A case study in recognition: an antibody Fv on the surface of HxlR

The surface covered here is a shallow patch where helix, strand and loop meet, offering greasy and aromatic side chains beside a few charged ones. It belongs to the putative HTH-type transcriptional activator HxlR of Streptococcus sobrinus, shown here as a sequence that may be only one domain of the protein. HxlR-type proteins are DNA-binding regulators of transcription.

Target, HxlR: MVENSCPVKLTLSLISSKWKVLIIHELLSGKKRYGQLERTLSPITKKVLSENLRELETGSLIGRTVYPTKPVKVEYYLTDLGFSLEPILNAMSDWGEAYKRINEG

Starting binder, an antibody Fv of VH and VL: VH: EVQLVESGGGLVQPGGSLRLSCAASGFTLDDYIMHWVRQAPGKGLEWVARIMPVFGSTRYADSVKGRFTISADTSKNTAYLQMNSLRAEDTAVYYCARSKLLPTVPGSTFEYWGQGTLVTVSS VL: DIQMTQSPSSLSASVGDRVTITCRASQDFSINGINALAWYQQKPGKAPKLLIYWADKLQSGVPSRFSGSGSGTDFTLTISSLQPEDFATYYCQQGQELPYTFGQGTKVEIK

Structure prediction before any mutation:
């Protein structure tokens, strides 16, 4: 049960979609174009990807960089707040790797 | 009154190490983002690193990744920059600076700066 | 990385003159309608001092002759009536996308 004061529930409300976590993780390595995210996160649909990007942007976890080129180039990147989630994602990754290793051996 | 006081600068040989300190007063480090920004003699400003102590989150400029480590000791209200494998290009005045941690408004502007500490990397 | 280009690199002006300095970003970096664009003043041997934040907000304690404007990729710092104490180098800085980057500086000389 999660009450109004539960910090874990607050964190989950920002990143609880599997796609949000995966997008943030992908952007830890640098900016990506929409098509790069779509290919890496296959089989995500364009609708689902766009919705998750919009929600992350509204929550100030990602931003968009618009280049004045022809055609226009748009890249997504983690805001500084978005990067602050890296220790959590690293802990999740470390735990998952350990779990996988134990199950294999 | 907000104050930032850097210390630990000096002359060091290439390949050497140095640890800078930024003692903060008038605020609690946990509530802010702490940065190091450097300025080579006669040159402009270059952001080096930042730490969000509350989140244990660090980020670095590419020019210093793998060589510099930013840290904070909240019990001493002090931020640090451990500089290893120093090069002549690292010669600069090093400033610590504070920016607000604002979850609803992204972006950092450096509202308070220390007076800087000079690091000279020379044979 | 977002490159910040200032113009001019130096200028000379008389006390009382209106001075403008421009800063151009290589990309539009606004998030939720906000540009984290700052202007700093630096005098020789001193630390930079924040003048303007979020492109057009005046920092507390800064004289009202300083103002900022612009959005997207083009930003301007204006000093409406230059004073002798405004001799300094001015820097713009974007704080939206890591790594944070500064313009190369504009040296203002009073003559």
């Amino acid at each position: 049960m999660v009450e109004n004061s539960c910090p874990v529930k607050l964190t989950l409300s920002l990143i609880s979609s599997k796609w949000k976590v995966l997008i943030i993780h992908e952007l830890l390595s640098g900016k990506k174009r929409y098509g790069q995210l779509e290919r890496t996160l296959s089989p995500i649909t364009k609708k689902v990807l766009s919705e998750n990007l919009r929600e992350l942007e509204t929550g100030s976890l990602i931003g968009r960089t618009v280049y004045p080129t022809k055609p226009v180039k748009v890249e997504y990147y983690l805001t500084d707040l978005g990067f602050s989630l890296e220790p959590i994602l690293n802990a999740m990754s470390d735990w998952g790797e350990a779990y996988k290793r134990i199950n294999e051996g | 009154e907000v104050q930032l006081v850097e210390s630990g600068g000096g002359l060091v040989q290439p390949g050497g190490s140095l640890r800078l300190s930024c003692a903060a007063s008038g605020f609690t480090l946990d509530d802010y983002i702490m940065h190091w920004v450097r300025q080579a003699p006669g040159k402009g400003l270059e952001w080096v690193a930042r730490i969000m102590p509350v989140f244990g989150s660090t980020r670095y400029a590419d020019s210093v990744k793998g060589r510099f480590t930013i840290s904070a000791d909240t019990s001493k209200n002090t931020a640090y920059l451990q500089m290893n494998s120093l090069r002549a290009e690292d010669t600069a005045v090093y400033y610590c600076a504070r920016s607000k941690l604002l979850p609803t408004v992204p972006g950092s502007t450096f509202e308070y700066w220390g007076q800087g500490t000079l690091v000279t990397v020379s044979s | 990385d977002i490159q910040m280009t200032q113009s001019p690199s130096s200028l000379s002006a008389s006390v009382g003159d209106r001075v403008t300095i421009t800063c151009r970003a290589s990309q539009d970096f606004s998030i939720n309608g906000i540009n984290a664009l700052a202007w700093y003043q630096q005098k020789p041997g001193k630390a930079p001092k924040l003048l303007i934040y979020w492109a057009d907000k005046l920092q507390s304690g800064v004289p009202s002759r300083f103002s900022g404007s612009g959005s997207g990729t083009d930003f301007t710092l204006t000093i409406s009536s230059l004073q002798p104490e405004d001799f300094a180098t001015y820097y713009c800085q974007q704080g939206q996308e890591l790594p944070y980057t500064f313009g190369q500086g504009t040296k203002v000389e009073i003559k």

Residues are numbered sequentially along each chain. Structures and outcomes alike were computed, so every change in binding below is a prediction, not a measurement.

On the target, D80, L81, F83 and S84 lie in a helix, T65, Y67 and Y77 in strands, and K31, S60 and T79 in loops. In the starting model, CDR-H2 of VH lay along the helix, with R50 forming a salt bridge to D80, while CDR-L1 and CDR-L3 of VL covered the strands. Each step below mutated the best design so far, the incumbent.

Step 1. In CDR-H2 and CDR-L3, the mutations were VH R50L and VL Y100P. The affinity of the R50L/Y100P variant, set against the incumbent, was predicted to come out behind, and the incumbent stayed. R50 had paired with target D80 through a salt bridge, and Y100 had hydrogen-bonded to the same acid. Neither replacement settled into a reliable modelled position. Leucine and proline side chains cannot offer D80 a charge or a hydrogen bond, which may explain the loss, though the two effects cannot be separated.

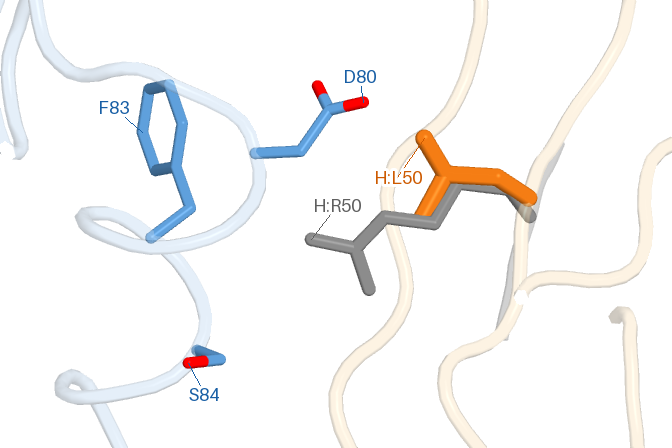
VH R50L near target D80, F83 and S84, with the old side chain in gray, the new one in orange and the target's residues in blue. Only one of the repeated predictions is pictured each time, with dashes for its possible hydrogen bonds; the description keeps to bonds found in a majority of the models.

Step 2. The mutations were VL Q27L in CDR-L1 and VL E97I in CDR-L3. With Q27L/E97I, the binder was predicted to bind the target more avidly, and the pair became the incumbent. L27 kept the contacts of Q27 with target T65 and Y67. E97 had made a salt bridge to K31, a hydrogen bond to T65 and contact with Y77; I97 kept only Y77. Perhaps greasy side chains suited these neighbors better than polar ones, but the pair did not show which mutation mattered.

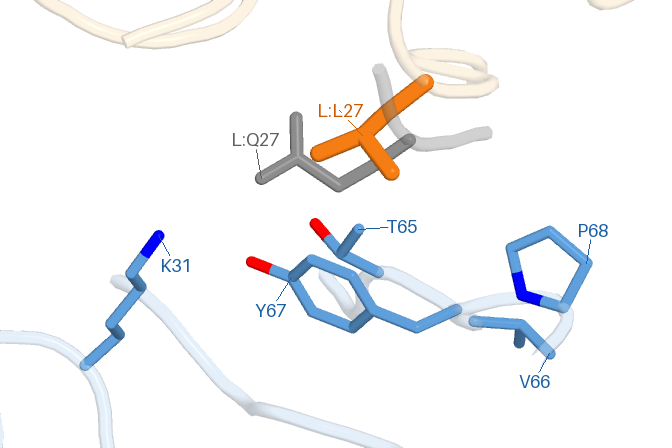
VL Q27L beside target K31, T65, V66, Y67 and P68.

Step 3. VH R50L was tried again, now with VH P106Q in CDR-H3. In our computational screen, R50L/P106Q was predicted to weaken binding, so the incumbent was kept. R50 again gave up its salt bridge to target D80, and P106 its contact with S60; neither new side chain found a dependable place. The unanswered charge on D80 is a likely contributor, but P106Q may have added to the loss.

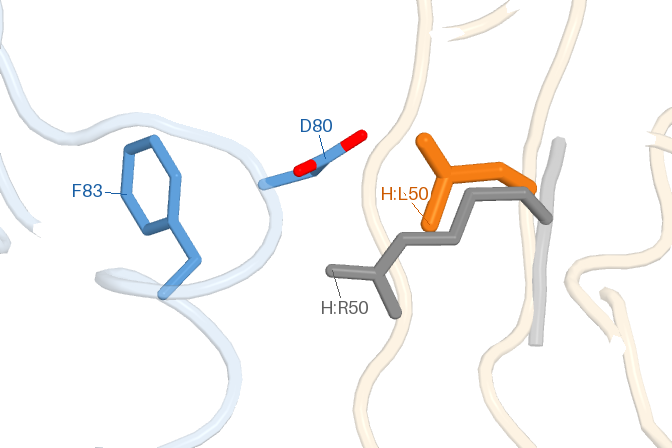
VH R50L near target D80 and F83.

Step 4. VL I31F changed a single residue in CDR-L1. Predicted binding improved over the incumbent, and F31 was carried forward. I31 had only grazed target I62, G63, Y77 and T79, whereas F31 lay firmly against S60, G63 and T79. Elsewhere, VL Q96 gained a hydrogen bond to Y77 and VH P106 lost its contact with S60. The larger aromatic ring probably filled this spot better.

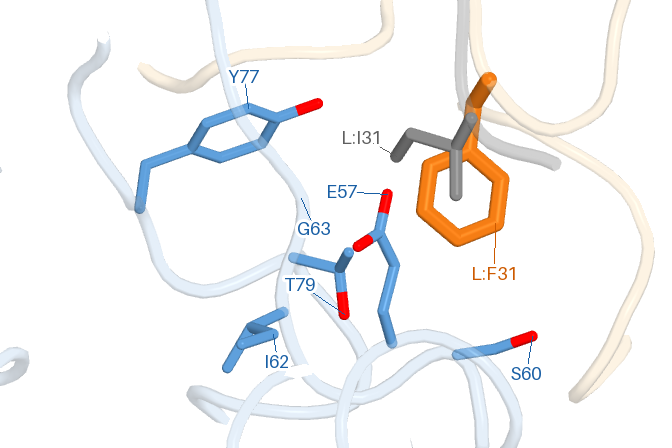
VL I31F among target E57, S60, I62, G63, Y77 and T79.

Step 5. VL I97E put glutamate back in CDR-L3, this time alone. The affinity of the I97E variant, set against the incumbent, was predicted to come out behind, and I97 was retained. Yet E97 recovered the salt bridge to target K31 and the hydrogen bond to T65, and still touched Y77. The contact list alone therefore does not explain the result; one possibility is that stripping water from the charged group cost more than its new partners repaid.

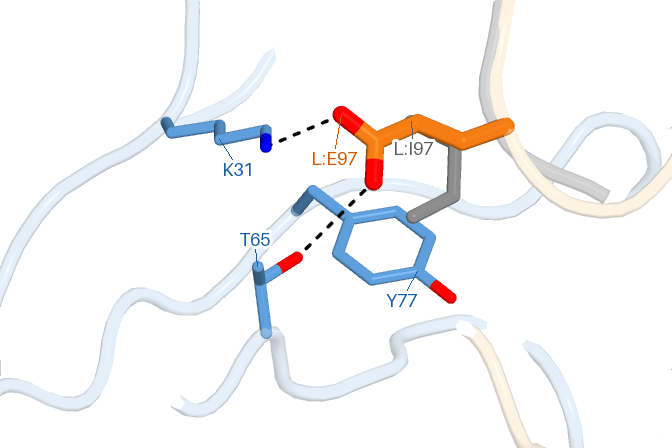
VL I97E beside target K31, T65 and Y77.

Step 6. VH F55Y in CDR-H2 was joined to VH S108E in CDR-H3. With F55Y/S108E, the binder was predicted to bind the target less avidly, and the incumbent stood. Y55 still rested on target S84, as F55 had. E108, however, brought a negative charge close to D80, where S108 had made only slight contact. Repulsion between the two acids is a plausible cause, although F55Y cannot be cleared.

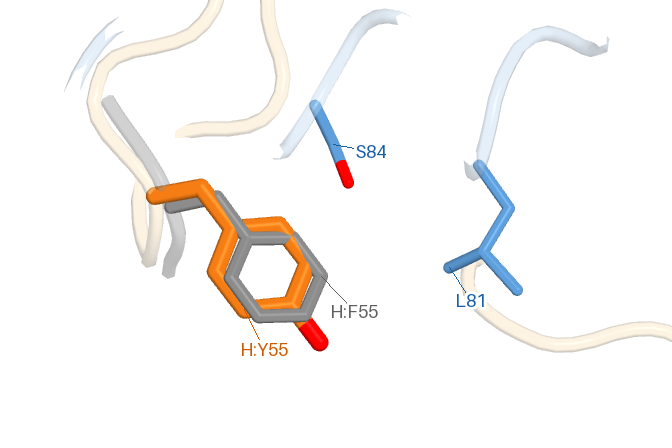
VH F55Y near target L81 and S84.

Step 7. VH P103T altered CDR-H3. In our computational screen, P103T was predicted to strengthen binding, and it entered the incumbent. T103 kept the contact of P103 with target L81. Around it, the backbone of VH T104 gained a hydrogen bond to S60 and P106 reached T79, while VL Q96 lost its hydrogen bond to Y77. The benefit may have come from these neighboring contacts rather than from the threonine side chain itself.

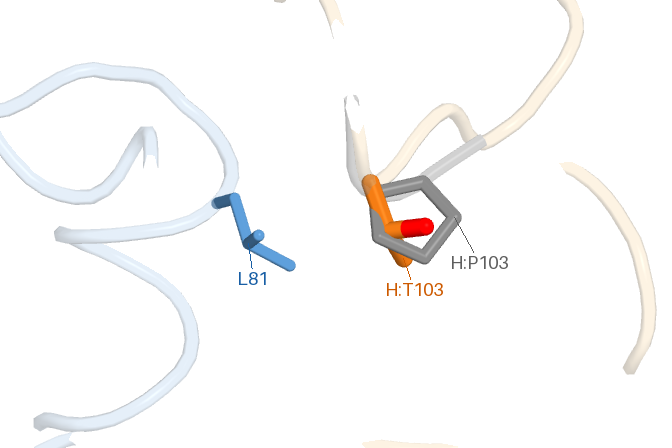
VH P103T against target L81.

Step 8. VH F55A trimmed the aromatic side chain in CDR-H2 to a methyl group. Predicted binding deteriorated versus the incumbent, which was kept. A55 still touched target S84 and added P87, and nearby VH residues made new contacts with D80, F83 and E86. But R50 lost its salt bridge to D80. That loss, together with the smaller surface at position 55, may account for the decline.

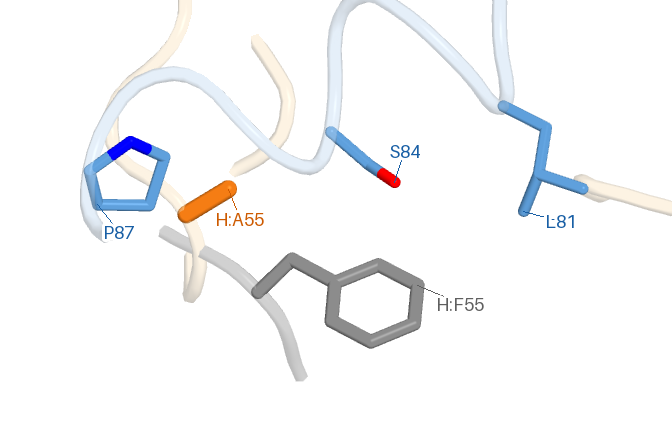
VH F55A near target L81, S84 and P87.

Step 9. VH F55Y returned, paired with VL L27V in CDR-L1. The affinity of the F55Y/L27V variant, set against the incumbent, was predicted to come out far behind, and neither mutation was adopted. Y55 touched target S84 and P87, and V27 kept T65 and Y67. Elsewhere, VH R50 lost its packing on D80, while S57 exchanged its contact with S84 for a hydrogen bond to E86. These mixed changes do not explain so large a drop.

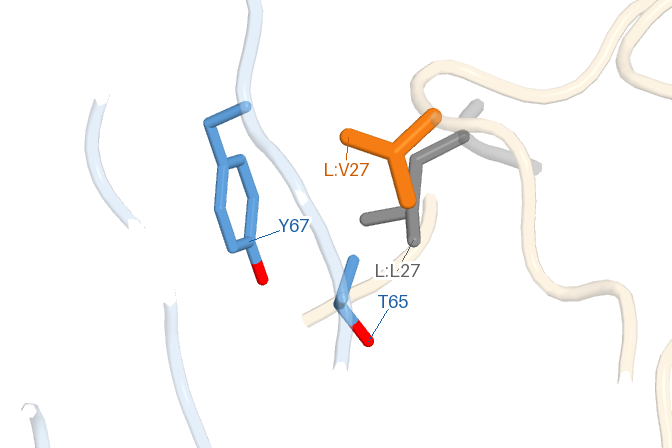
VL L27V beside target T65 and Y67.

Step 10. VL F31Y in CDR-L1 was combined with VL Y100H in CDR-L3. With F31Y/Y100H, the binder was predicted to bind the target much less avidly, and the incumbent remained. Y31 hydrogen-bonded to the backbone of target E57 and I62 but kept only G63 of the earlier packing contacts. H100 merely brushed D80, where Y100 had formed a hydrogen bond. Lost packing and a weakened link to D80 may both have counted.

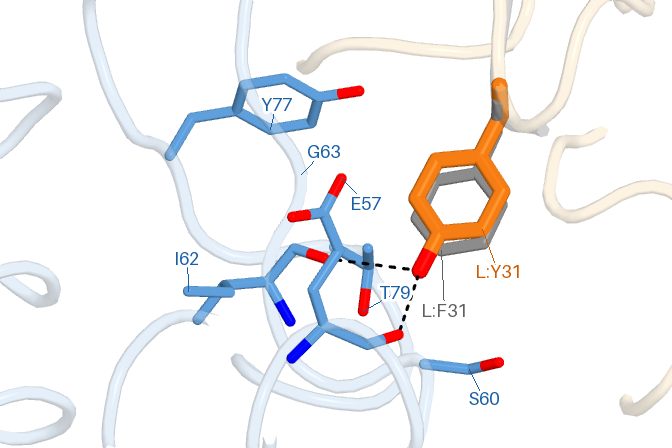
VL F31Y among target E57, S60, I62, G63, Y77 and T79.

Step 11. VH T103P and VL L27Q restored two earlier residues, in CDR-H3 and CDR-L1. In our computational screen, T103P/L27Q was predicted to weaken binding, so T103 and L27 stayed. Q27 packed on target T65 and Y67 and hydrogen-bonded to both. P103 touched L81 only lightly, however, and the T104 backbone lost its hydrogen bond to S60. That loss may have outweighed the polar gains at position 27.

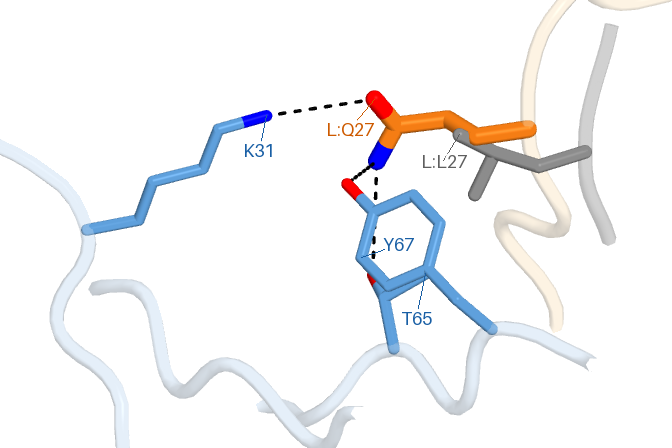
VL L27Q beside target K31, T65 and Y67.

Step 12. VH S57Q lengthened a small polar side chain in CDR-H2. Predicted binding deteriorated sharply versus the incumbent, which was left unchanged. S57 had sat against target S84; Q57 moved to F83 and hydrogen-bonded to E86. Meanwhile R50 lost its packing on D80, T103 its contact with L81, and the T104 backbone its hydrogen bond to S60. The longer side chain was perhaps too large to fit without disturbing its surroundings.

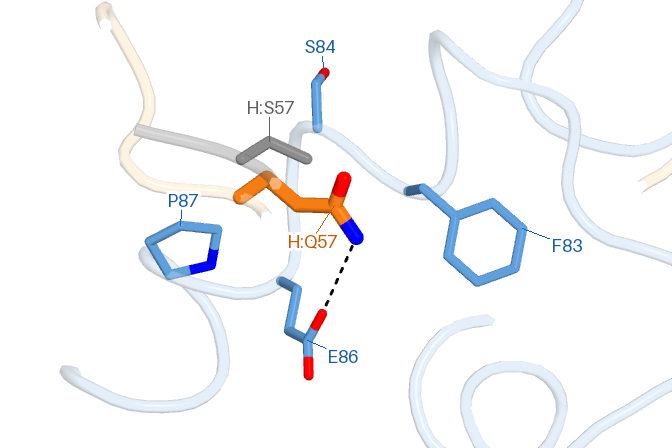
VH S57Q near target F83, S84, E86 and P87.

Step 13. VH M52R placed a positive charge in CDR-H2. The affinity of the M52R variant, set against the incumbent, was predicted to come out far behind, and M52 was kept. M52 had packed on target D80 and S84, whereas R52 found no reliable position, despite the acid nearby. The long, charged side chain was probably a poor substitute for methionine's uncharged packing.

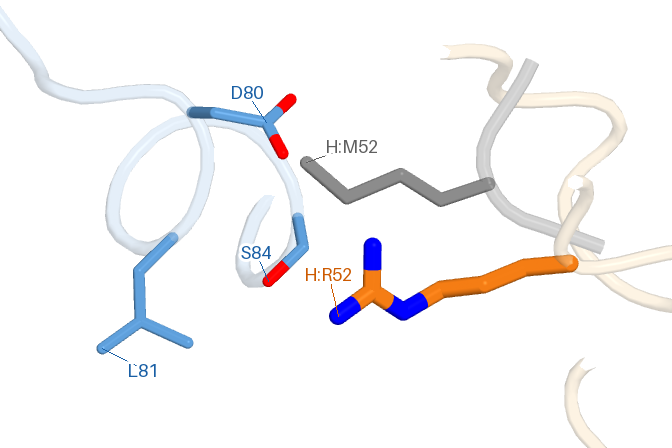
VH M52R near target D80, L81 and S84.

Step 14. VH F55D in CDR-H2 was paired with VL L98Q in CDR-L3. With F55D/L98Q, the binder was predicted to bind the target far less avidly, and the incumbent held. F55 had rested on target S84, and L98 on D80 and F83; neither replacement could be placed with confidence. Two greasy contacts gave way to polar side chains, a likely cause, though the shares remain unknown.

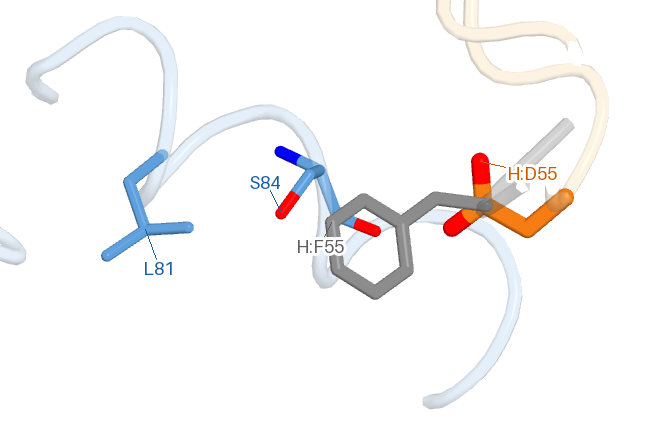
VH F55D near target L81 and S84, with the variant laid onto the earlier design's pose.

Step 15. VH R59L in CDR-H2 was combined with VL N32K in CDR-L1. In our computational screen, R59L/N32K was predicted to strengthen binding, and both mutations were carried forward. L59 kept the contact with target F83 but gave up R59's salt bridge to E86. K32 hydrogen-bonded to S60 and to the backbone of T58, where N32 had held no steady contact, and VH P106 gained S60 and L81. The new polar contacts of K32 may have helped, but the pair leaves the credit undivided.

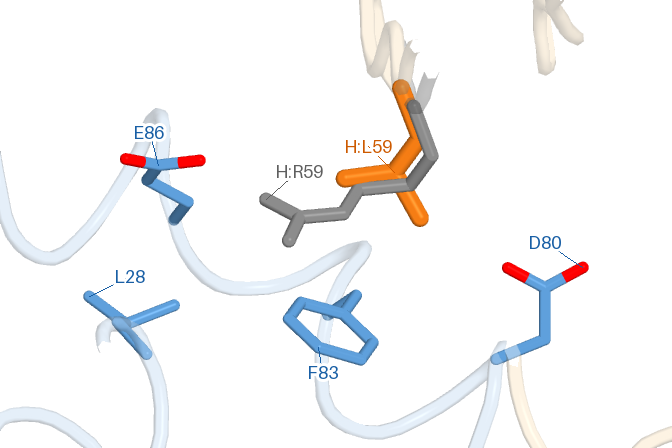
VH R59L near target L28, D80, F83 and E86.

The last incumbent was the best design overall, with binding predicted to be far stronger than the start's. It carries VH R59L and P103T, and VL Q27L, I31F, N32K and E97I.

Final binder, VH and VL: VH: EVQLVESGGGLVQPGGSLRLSCAASGFTLDDYIMHWVRQAPGKGLEWVARIMPVFGSTLYADSVKGRFTISADTSKNTAYLQMNSLRAEDTAVYYCARSKLLTTVPGSTFEYWGQGTLVTVSS VL: DIQMTQSPSSLSASVGDRVTITCRASLDFSFKGINALAWYQQKPGKAPKLLIYWADKLQSGVPSRFSGSGSGTDFTLTISSLQPEDFATYYCQQGQILPYTFGQGTKVEIK

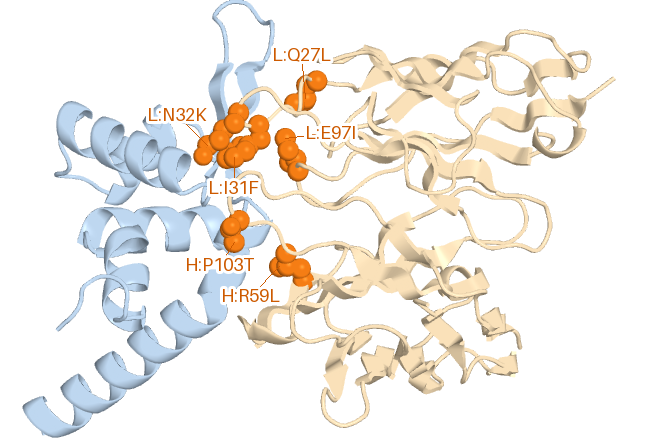
The whole final complex, with the target in pale blue, the binder in pale orange and the side chains that differ from the start as orange spheres.

What this target wants from a binder

The predictions favor a positive charge facing target D80, supplied by VH R50; R50L fell behind in both of its pairings. VL Y100 adds a hydrogen bond to D80, and both variants that replaced it also lost ground, though never alone. An acid near D80, as in S108E, is best avoided, with the caution that it was tested only alongside F55Y.

Along the helix, the predictions favor an uncharged M52, a small S57 and an aromatic F55. M52R and S57Q each failed alone, as did F55A; tyrosine and aspartate at 55 were tried only in pairs. L98 seems best left greasy against F83, on the evidence of one paired mutation.

Facing the strands, I97 was preferred to glutamate even though glutamate regained its salt bridge to K31, a reminder that more polar contacts need not mean stronger predicted binding. Phenylalanine at VL 31 was preferred to isoleucine, while tyrosine there remains unresolved. Leucine at VL 27 looks suitable, but was never isolated.

In CDR-H3, threonine at 103 was favored over proline, perhaps through the neighboring backbone's hydrogen bond to S60. P106 is worth keeping, with less certainty. L59 and K32 arrived together, so their separate worth is still open.